Mutating a nanobody against a bacterial dimethyladenosine transferase

Target sequence: MSHHQVSRSIVIEAPAEQIFDVLASPRRHPLFDGSGSVRGVVAGPERLSLGATFGMEMRMGLPYRMTNRVVEFEDGRLITWRHMGAHRWRWELEPRSDGTTLVTETFDYSYSGTLLYQLVGAPARNARAIEQTLPRLKRLVEEGTADPEG

Starting nanobody: QVQLQESGGGLVQAGGSLRLSCTASGRTDLIKGMGWFRQAPGKDREFVAAIALSSGRTDNAGSVKGRFTISRDNAKNTVYLQMNSLKPEDTAVYYCAAVVQFPGPDAGYGEYWGQGTQVTVSS

Here is the predicted structure of the unmutated complex.
């Protein structure tokens, strides 16, 4: 069976732990979100762990809530979440010998509804979204926008 | 959010026809595609047919190709499944599904499901 996923990678000039802390902090997701639609965090822990749920308040004409649940978690290396569908968003961090980190974001739609996602063009659109998100994450981490004193 | 309501199921003799309808309500402006899946007793849910709402492109499972036709009425937020030449193996609960596109980080898409409508094909 062919894999039904799309992914892109970027090298970020920071240790994996620093990058992972950003990914594991729902309050910081709007800072690298390329869409501009996120209005705030409505629920969730300060730091994610396996099984954690977190929600975002969104507004585009009408308000709606996006609720995610963490389904894979290896601190500093891997975090995956899903929301309303069976598809998953996966982040993988690979430390490199020069002190940088290879960061891979994957949209995995290999579960239910695969053919409907393909028909509507979701894989190509999400590949482009990843291509915009990764540079924003890189800038956020590398520009020293350190965690606000909290 | 999106809600889906199926209708048109029922009992029909083999060789007969049925037309299923699925009407969407709520944030229908976010729906990019709709389709039909079915689940027979003791089996996994399987794909039947789908339509992309903007382009009108369709896709059908091989097992129903030539017998089932999916179509849309965008003004009514409704898709139809015309089922012809029905066979006993088409007996299942038929579920409508919609894929919506959400704005936001890594969210991309989501899916909604109807409650299902029973189709029973007697031999």
């Amino acid at each position: 069976m062919s894999h039904h996923q799309v992914s892109r990678s970027i090298v970020i000039e920071a240790p994996a732990e620093q990058i992972f802390d950003v990914l594991a902090s729902p309050r910081r997701h709007p800072l690298f979100d390329g869409s501009g639609s996120v209005r705030g965090v409505v629920a969730g822990p300060e730091r994610l762990s396996l099984g954690a749920t977190f929600g975002m308040e969104m507004r585009m004409g009408l308000p709606y809530r996006m609720t995610n649940r963490v389904v894979e978690f290896e601190d500093g290396r891997l975090i995956t979440w899903r929301h309303m569908g069976a598809h998953r968003w996966r982040w993988e961090l690979e430390p490199r010998s020069d002190g940088t980190t290879l960061v891979t974001e994957t949209f995995d739609y290999s579960y239910s509804g695969t053919l409907l996602y393909q028909l509507v063009g979701a894989p190509a659109r999400n590949a482009r979204a990843i291509e915009q998100t990764l540079p924003r994450l890189k800038r956020l981490v590398e520009e020293g926008t350190a965690d606000p004193e909290g | 959010q999106v809600q889906l309501q199926e209708s048109g199921g029922g009992l029909v003799q083999a060789g007969g026809s049925l037309r299923l309808s699925c009407t969407a309500s709520g944030r229908t402006d976010l729906i990019k595609g709709m389709g039909w899946f079915r689940q027979a007793p003791g089996k996994d849910r399987e794909f039947v047919a789908a339509i992309a709402l903007s382009s009108g492109r369709t896709d059908n499972a091989g097992s129903v190709k030539g017998r089932f036709t999916i179509s849309r009425d965008n003004a009514k937020n409704t898709v139809y499944l015309q089922m012809n030449s029905l066979k006993p193996e088409d007996t299942a609960v038929y579920y409508c599904a919609a894929v919506v596109q959400f704005p936001g980080p890594d969210a991309g898409y989501g899916e909604y499901w109807g409650q299902g409508t029973q189709v029973t094909v007697s031999s």

The site combines a largely hydrophobic helical stretch of the target (Leu115 to Asn126), strand residues such as Tyr64 and Trp89, and loops around Ser35, Met60 and Met84. Every structure and outcome here is computed, with nothing measured. Each round mutates the reference, the best nanobody so far. Numbering runs sequentially along each chain, without an antibody scheme.

1. In the binder's CDR3, Gln101 hydrogen-bonds to target Arg125, and Tyr109 lies against target Tyr117, Ala122 and Asn126. Would Q101W with Y109R improve on the reference? Prediction: No, a setback. No reliable pose emerges. Arginine may suit the tyrosine's niche poorly, though the bulky tryptophan could also be responsible.

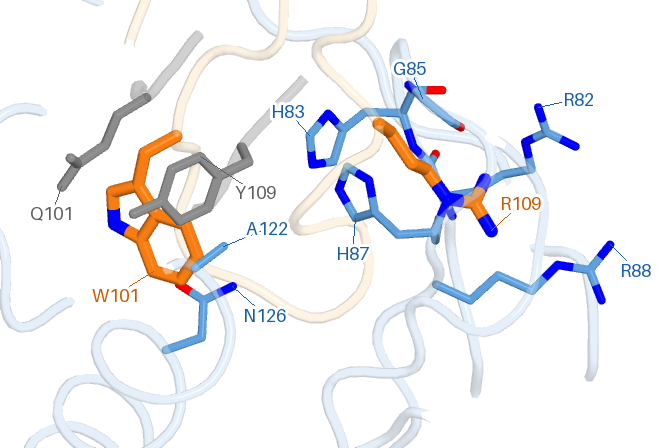
Y109R and Q101W overlaid on the earlier pose near target His87, Ala122 and Asn126, with old side chains gray, new ones orange and target residues blue. Here and below, any dashes link polar atoms that lie close in one sampled model; the discussion ignores those that don't recur across predictions.

2. Binder Arg57 in CDR2 touches target Leu119, while CDR3's Pro103 meets target Ser37, Met60 and Tyr64. What do R57Y, P103I and Y109K do to engagement? Prediction: Probably weaken it. The binder's placement becomes uncertain, perhaps through losing proline's stiffness or tyrosine's ring.

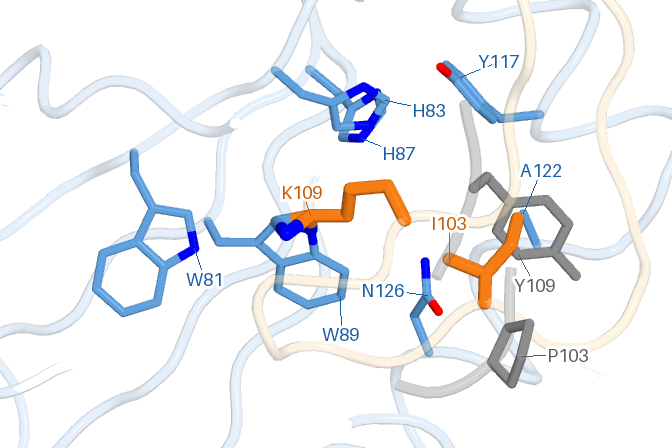
Y109K and P103I with target His83, Tyr117 and Asn126.

3. Binder Arg27 in CDR1 contacts target Leu62 and the Met60 backbone, Thr58 in CDR2 grazes target Leu119, and Tyr112 in CDR3 rests on target Met84. True or false: R27I, T58L and Y112A strengthen binding? Prediction: False; modelled binding is essentially unchanged. Ile27 finds target Tyr64, Leu58 stays marginal and Ala112 has no lasting contact, suggesting that these positions are forgiving.

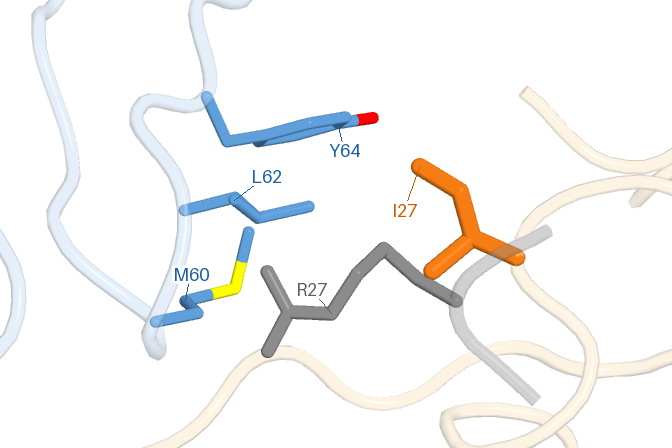
R27I with target Met60, Leu62 and Tyr64.

4. Binder Lys32 in CDR1 leans on target Val120, while Arg27 and Gln101 bond to target Met60 and Arg125. With R27K, K32L and Q101V, is binding increased, decreased or unchanged? Prediction: Decreased. Without a dependable pose, contacts cannot identify the cause.

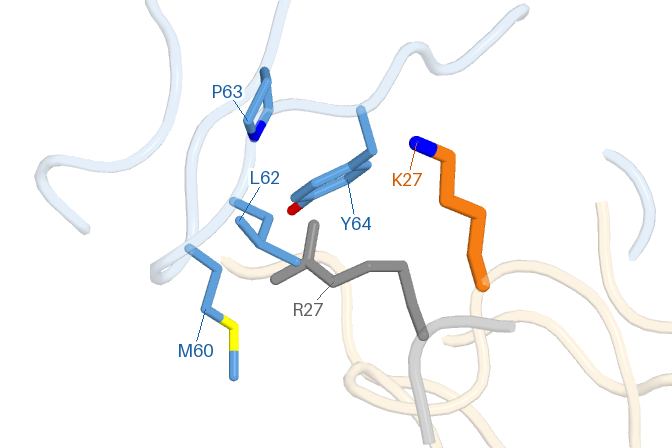
R27K with target Met60, Leu62, Pro63 and Tyr64.

5. Binder Ala52 in CDR2 sits against target Leu119, and CDR3's Phe102 among target Tyr64, Met66 and Met84. Would A52L with F102N make a better binder? Prediction: No, a step back. The complex is not confidently modelled. Leucine may crowd the helix, or polar asparagine may suit the greasy patch poorly.

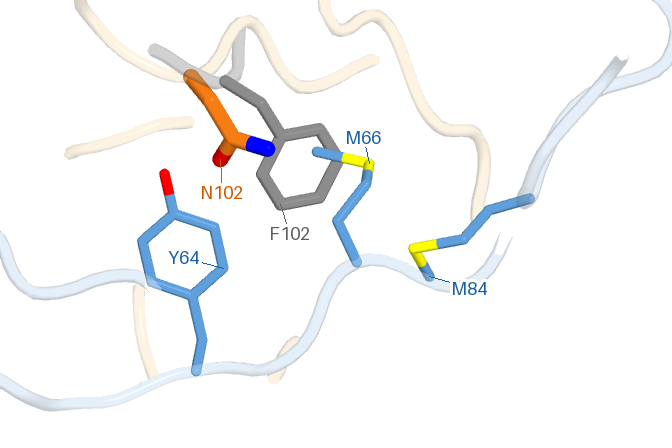
F102N overlaid on the earlier pose beside target Tyr64, Met66 and Met84.

6. Binder Phe102 and Tyr112 share target Met84, while Tyr109 faces the target's helical stretch. What follows from F102L, Y109R and Y112W? Prediction: Probably weaker engagement. No trustworthy pose results. Y109R also appears in round 1, making it a suspect, although neither round isolates it.

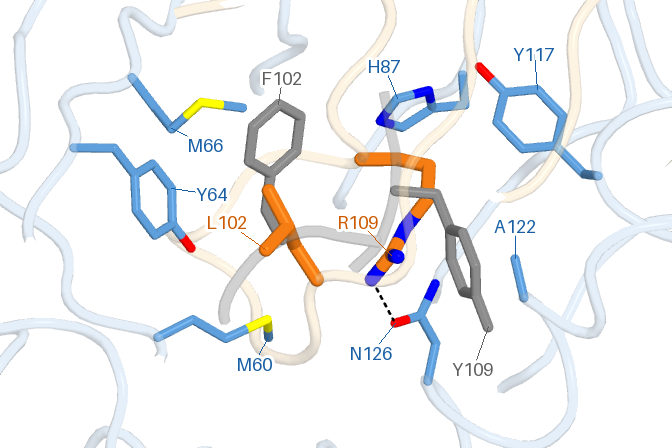
Y109R and F102L with target Tyr64, Met66, Tyr117 and Asn126.

7. Binder Ala50 in CDR2 skims target Leu116 and Leu119. CDR3's Asp106 bonds through its backbone to target Trp89, near the likewise negative target Glu105. True or false: A50G with D106E strengthens binding? Prediction: False; expected binding stays about level. Glu106 holds no steady contact, but binder Phe37 and Glu111 gain packing against target Leu116 and Tyr117, which may compensate.

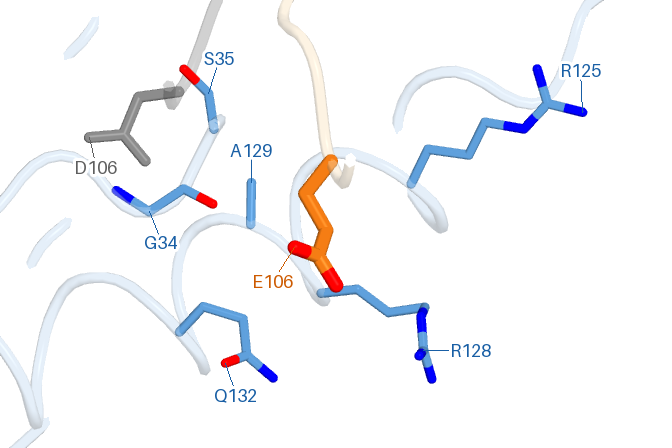
D106E, with the old binder overlaid on the new pose, near target Ser35, Arg125 and Arg128.

8. Binder Arg57 meets target Leu119, and Asp106 meets target Trp89. Do R57W and D106A leave binding increased, decreased or unchanged? Prediction: Decreased. The pose is unresolved. Round 2 also puts an aromatic at 57, so a ring may fit badly there, but both rounds include other mutations.

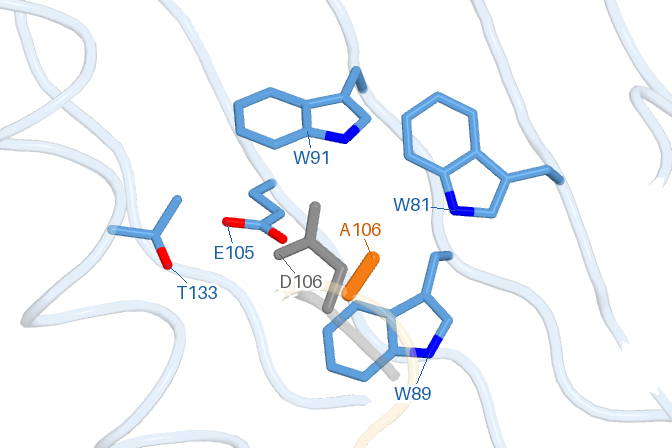
D106A with target Trp81, Trp89 and Glu105.

9. Binder Arg27 bonds to the target's Met60 backbone, and Tyr112 covers target Met84. Would R27M with Y112L beat the reference? Prediction: No, it's a lateral change. Met27 only brushes target Met60, Leu112 keeps target Met84, and binder Glu111 adds contacts with target Ala86 and Tyr117. As in round 3, neither original side chain seems essential.

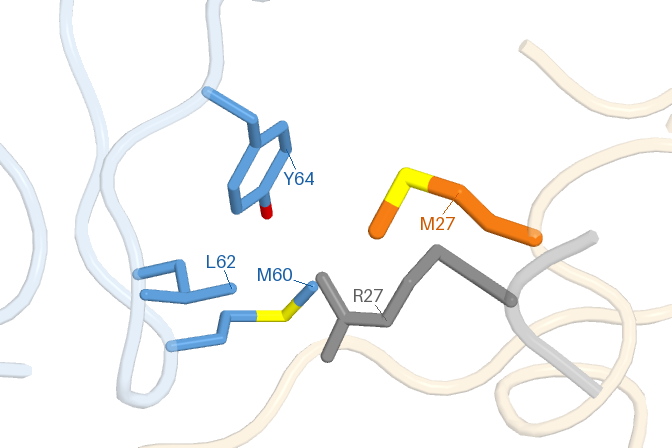
R27M with target Met60, Leu62 and Tyr64.

10. Binder Ala52 and Tyr109 both face the target's helical stretch, at Leu119 and around Ala122. How do A52F and Y109T affect engagement? Prediction: It probably weakens. No convincing pose forms. Phenylalanine may overfill one space, or threonine underfill the other.

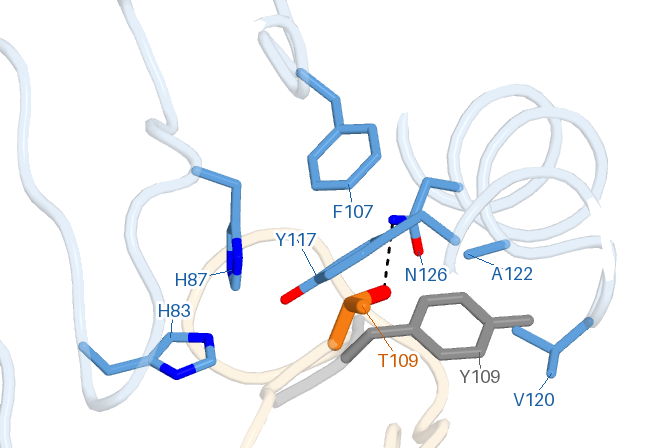
Y109T with target His87, Tyr117, Ala122 and Asn126.

11. In CDR3, the Ala107 backbone bonds to target His83, while Phe102 and Tyr112 touch target Met84. True or false: F102T, A107R and Y112R strengthen binding? Prediction: False; computed binding hardly moves. Arg107 forms a salt bridge with target Glu105 and bonds to target Ala129 and Thr133. Thr102 keeps target Tyr64 and Met84 and bonds to target His83, while Arg112 retains target Met84. Lost packing on target Met66 and binder Arg27's lost hydrogen bond may offset the gains.

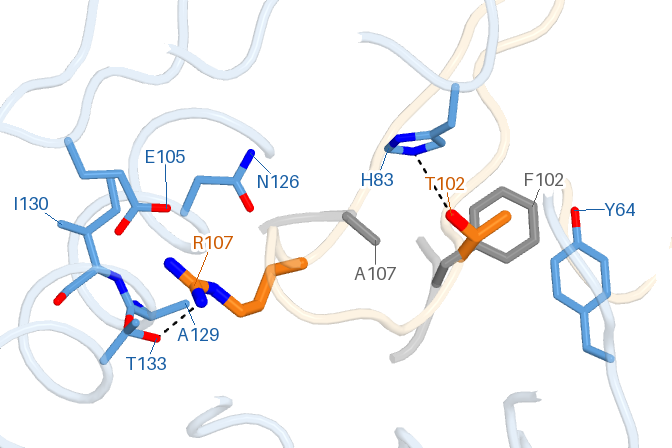
A107R and F102T with target Tyr64, His83, Glu105 and Thr133.

12. Binder Gly33 in CDR1 and Ala97 in CDR3 lightly touch target Leu116, and Phe102 adjoins target Tyr64. Does binding rise, fall or hold with G33S, A97G and F102Y? Prediction: It falls. The placement is unreliable, leaving the cause open. The added hydroxyl at 102 may suit its hydrophobic surroundings poorly, or the other mutations may disturb the loop bases.

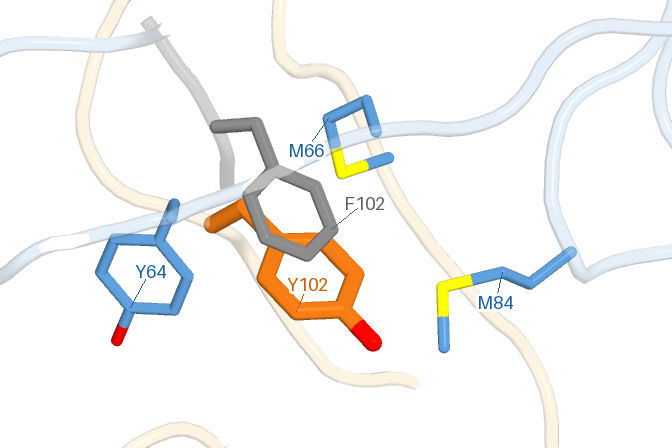
F102Y with target Tyr64, Met66 and Met84.

13. The reference is still the starting nanobody. Its Asp29 in CDR1 has no steady partner, Gln101 bonds to target Arg125, and CDR3's Gly110 grazes target Gly85, His87 and Tyr117. Would D29S, Q101R and G110A improve it? Prediction: Yes, a large improvement, and this becomes the reference. Ala110 meets target Met84, Arg101 lies against target Arg125 despite their like charges, and Ser29 stays free. Binder Arg27 gains target Pro63 and Tyr64, and Pro105 gains target Pro30. Alanine may add packing and steady the loop, but no single mutation can be credited.

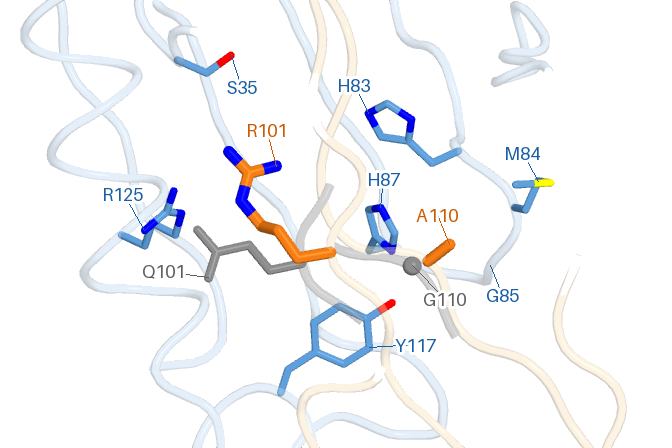
G110A and Q101R with target Met84, Tyr117 and Arg125.

14. Binder Asp106 now contacts target His29, Phe54 and His83, and Ala107 skims target Met66 and His83. Glu111, also in CDR3, hydrogen-bonds to target Met84, Ala86 and Tyr117. What is the consequence of D106L, A107Q and E111V? Prediction: Probably weaker engagement. The Leu106 backbone bonds to target Ser35, Gln107 touches target Ala129, and Val111 meets target Leu116 and Tyr117. The new packing seems a poor substitute for the lost polar network.

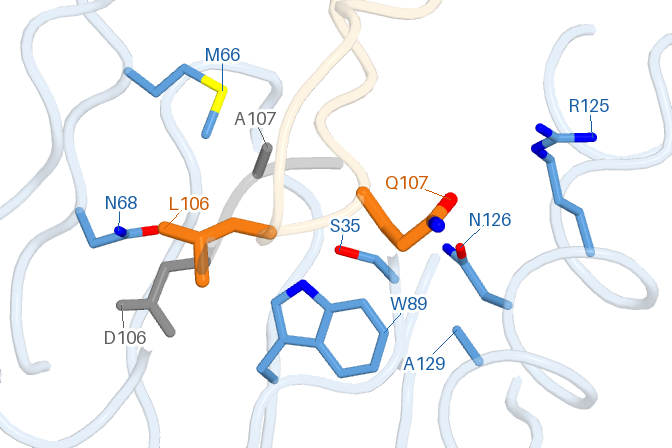
D106L and A107Q with target Ser35, Trp89 and Ala129.

15. Binder Leu53 in CDR2 has no stable target contact, and Ala107 only just reaches target Met66 and His83. With L53W and A107G, is binding increased, decreased or unchanged? Prediction: Greatly increased, and both mutations join the reference. The Gly107 backbone bonds to target Ser35, while binder Asp106 leaves target His29 and gains backbone bonds to target Asp33 and Ser35. Glycine's flexibility may let the loop settle there. Trp53 makes no steady contact, though an indirect contribution remains possible.

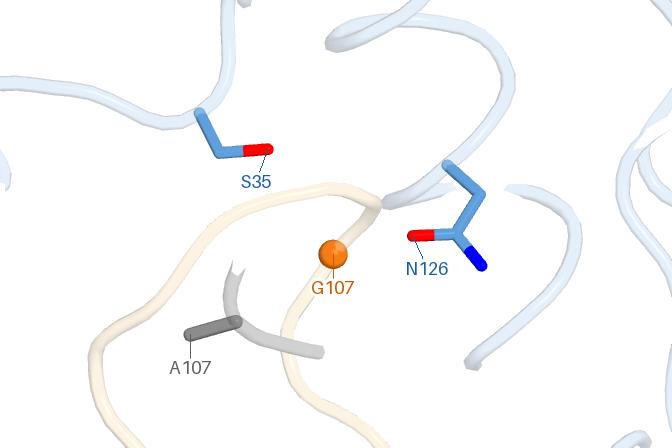
A107G, with the old binder overlaid on the new pose, beside target Ser35 and Asn126.

16. Binder Arg101 lies against positive target Arg125. Binder Asp106 sits near negative target Asp33 and Glu105, bonding to and packing against target Trp81 and Trp89. Would R101D with D106S improve on the reference? Prediction: No, a large setback. Asp101 makes a salt bridge with target Arg125, and Ser106 bonds to target Glu105 and touches target Trp89 and Ile130. However, Asp106's hydrogen bonds disappear, and binder Arg27 loses its bonds to target Met60 and Leu62. Those losses plausibly outweigh the better charge pairing.

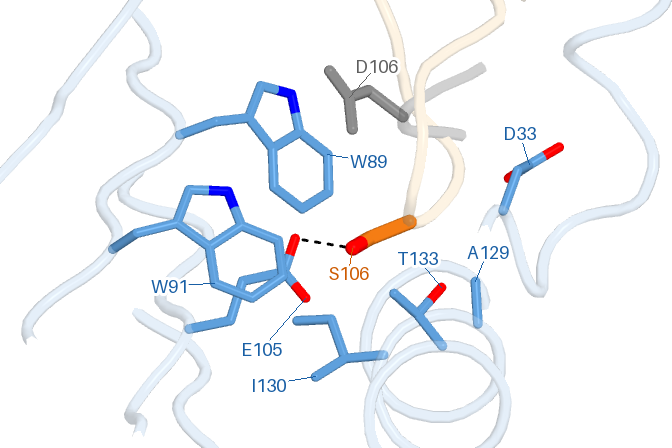
D106S with target Asp33, Trp89, Glu105 and Ile130.

The best design comes from round 15. It carries D29S, L53W, Q101R, A107G and G110A, and is predicted to bind far better than the start.

Final sequence: QVQLQESGGGLVQAGGSLRLSCTASGRTSLIKGMGWFRQAPGKDREFVAAIAWSSGRTDNAGSVKGRFTISRDNAKNTVYLQMNSLKPEDTAVYYCAAVVRFPGPDGGYAEYWGQGTQVTVSS

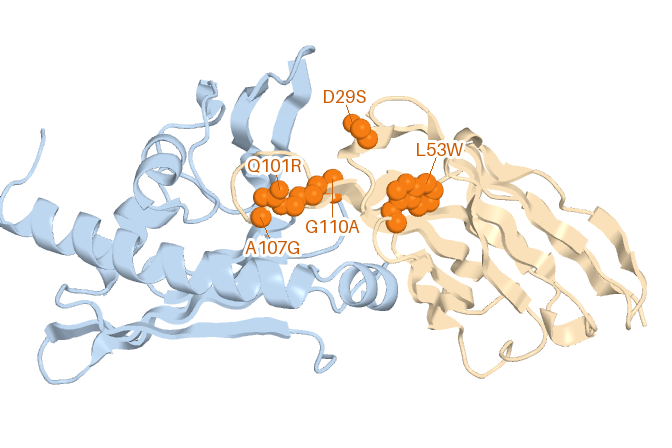
The final complex, with the target pale blue, the binder pale orange and side chains that differ from the start as orange spheres.

What does this target want from a binder? The predictions favor an interface carried by CDR3, with hydrophobic Val99 and aromatic Tyr109 against the target's helical stretch, and Phe102 and Pro103 around target Tyr64. They favor Asp106 and Glu111 for hydrogen bonding, along with flexible Gly107, small Ala110 and long Arg101, although none is tested alone. Outside CDR3, small Ala52 and slender Arg57 cover target Leu119. Binder positions 27 and 112 accept several side chains in the starting design.

The predictions disfavor combinations that replace Tyr109, enlarge Ala52, put a ring at 57 or strip the polar contacts of 106 and 111. They also caution against pairing charges at the expense of an existing hydrogen-bond network.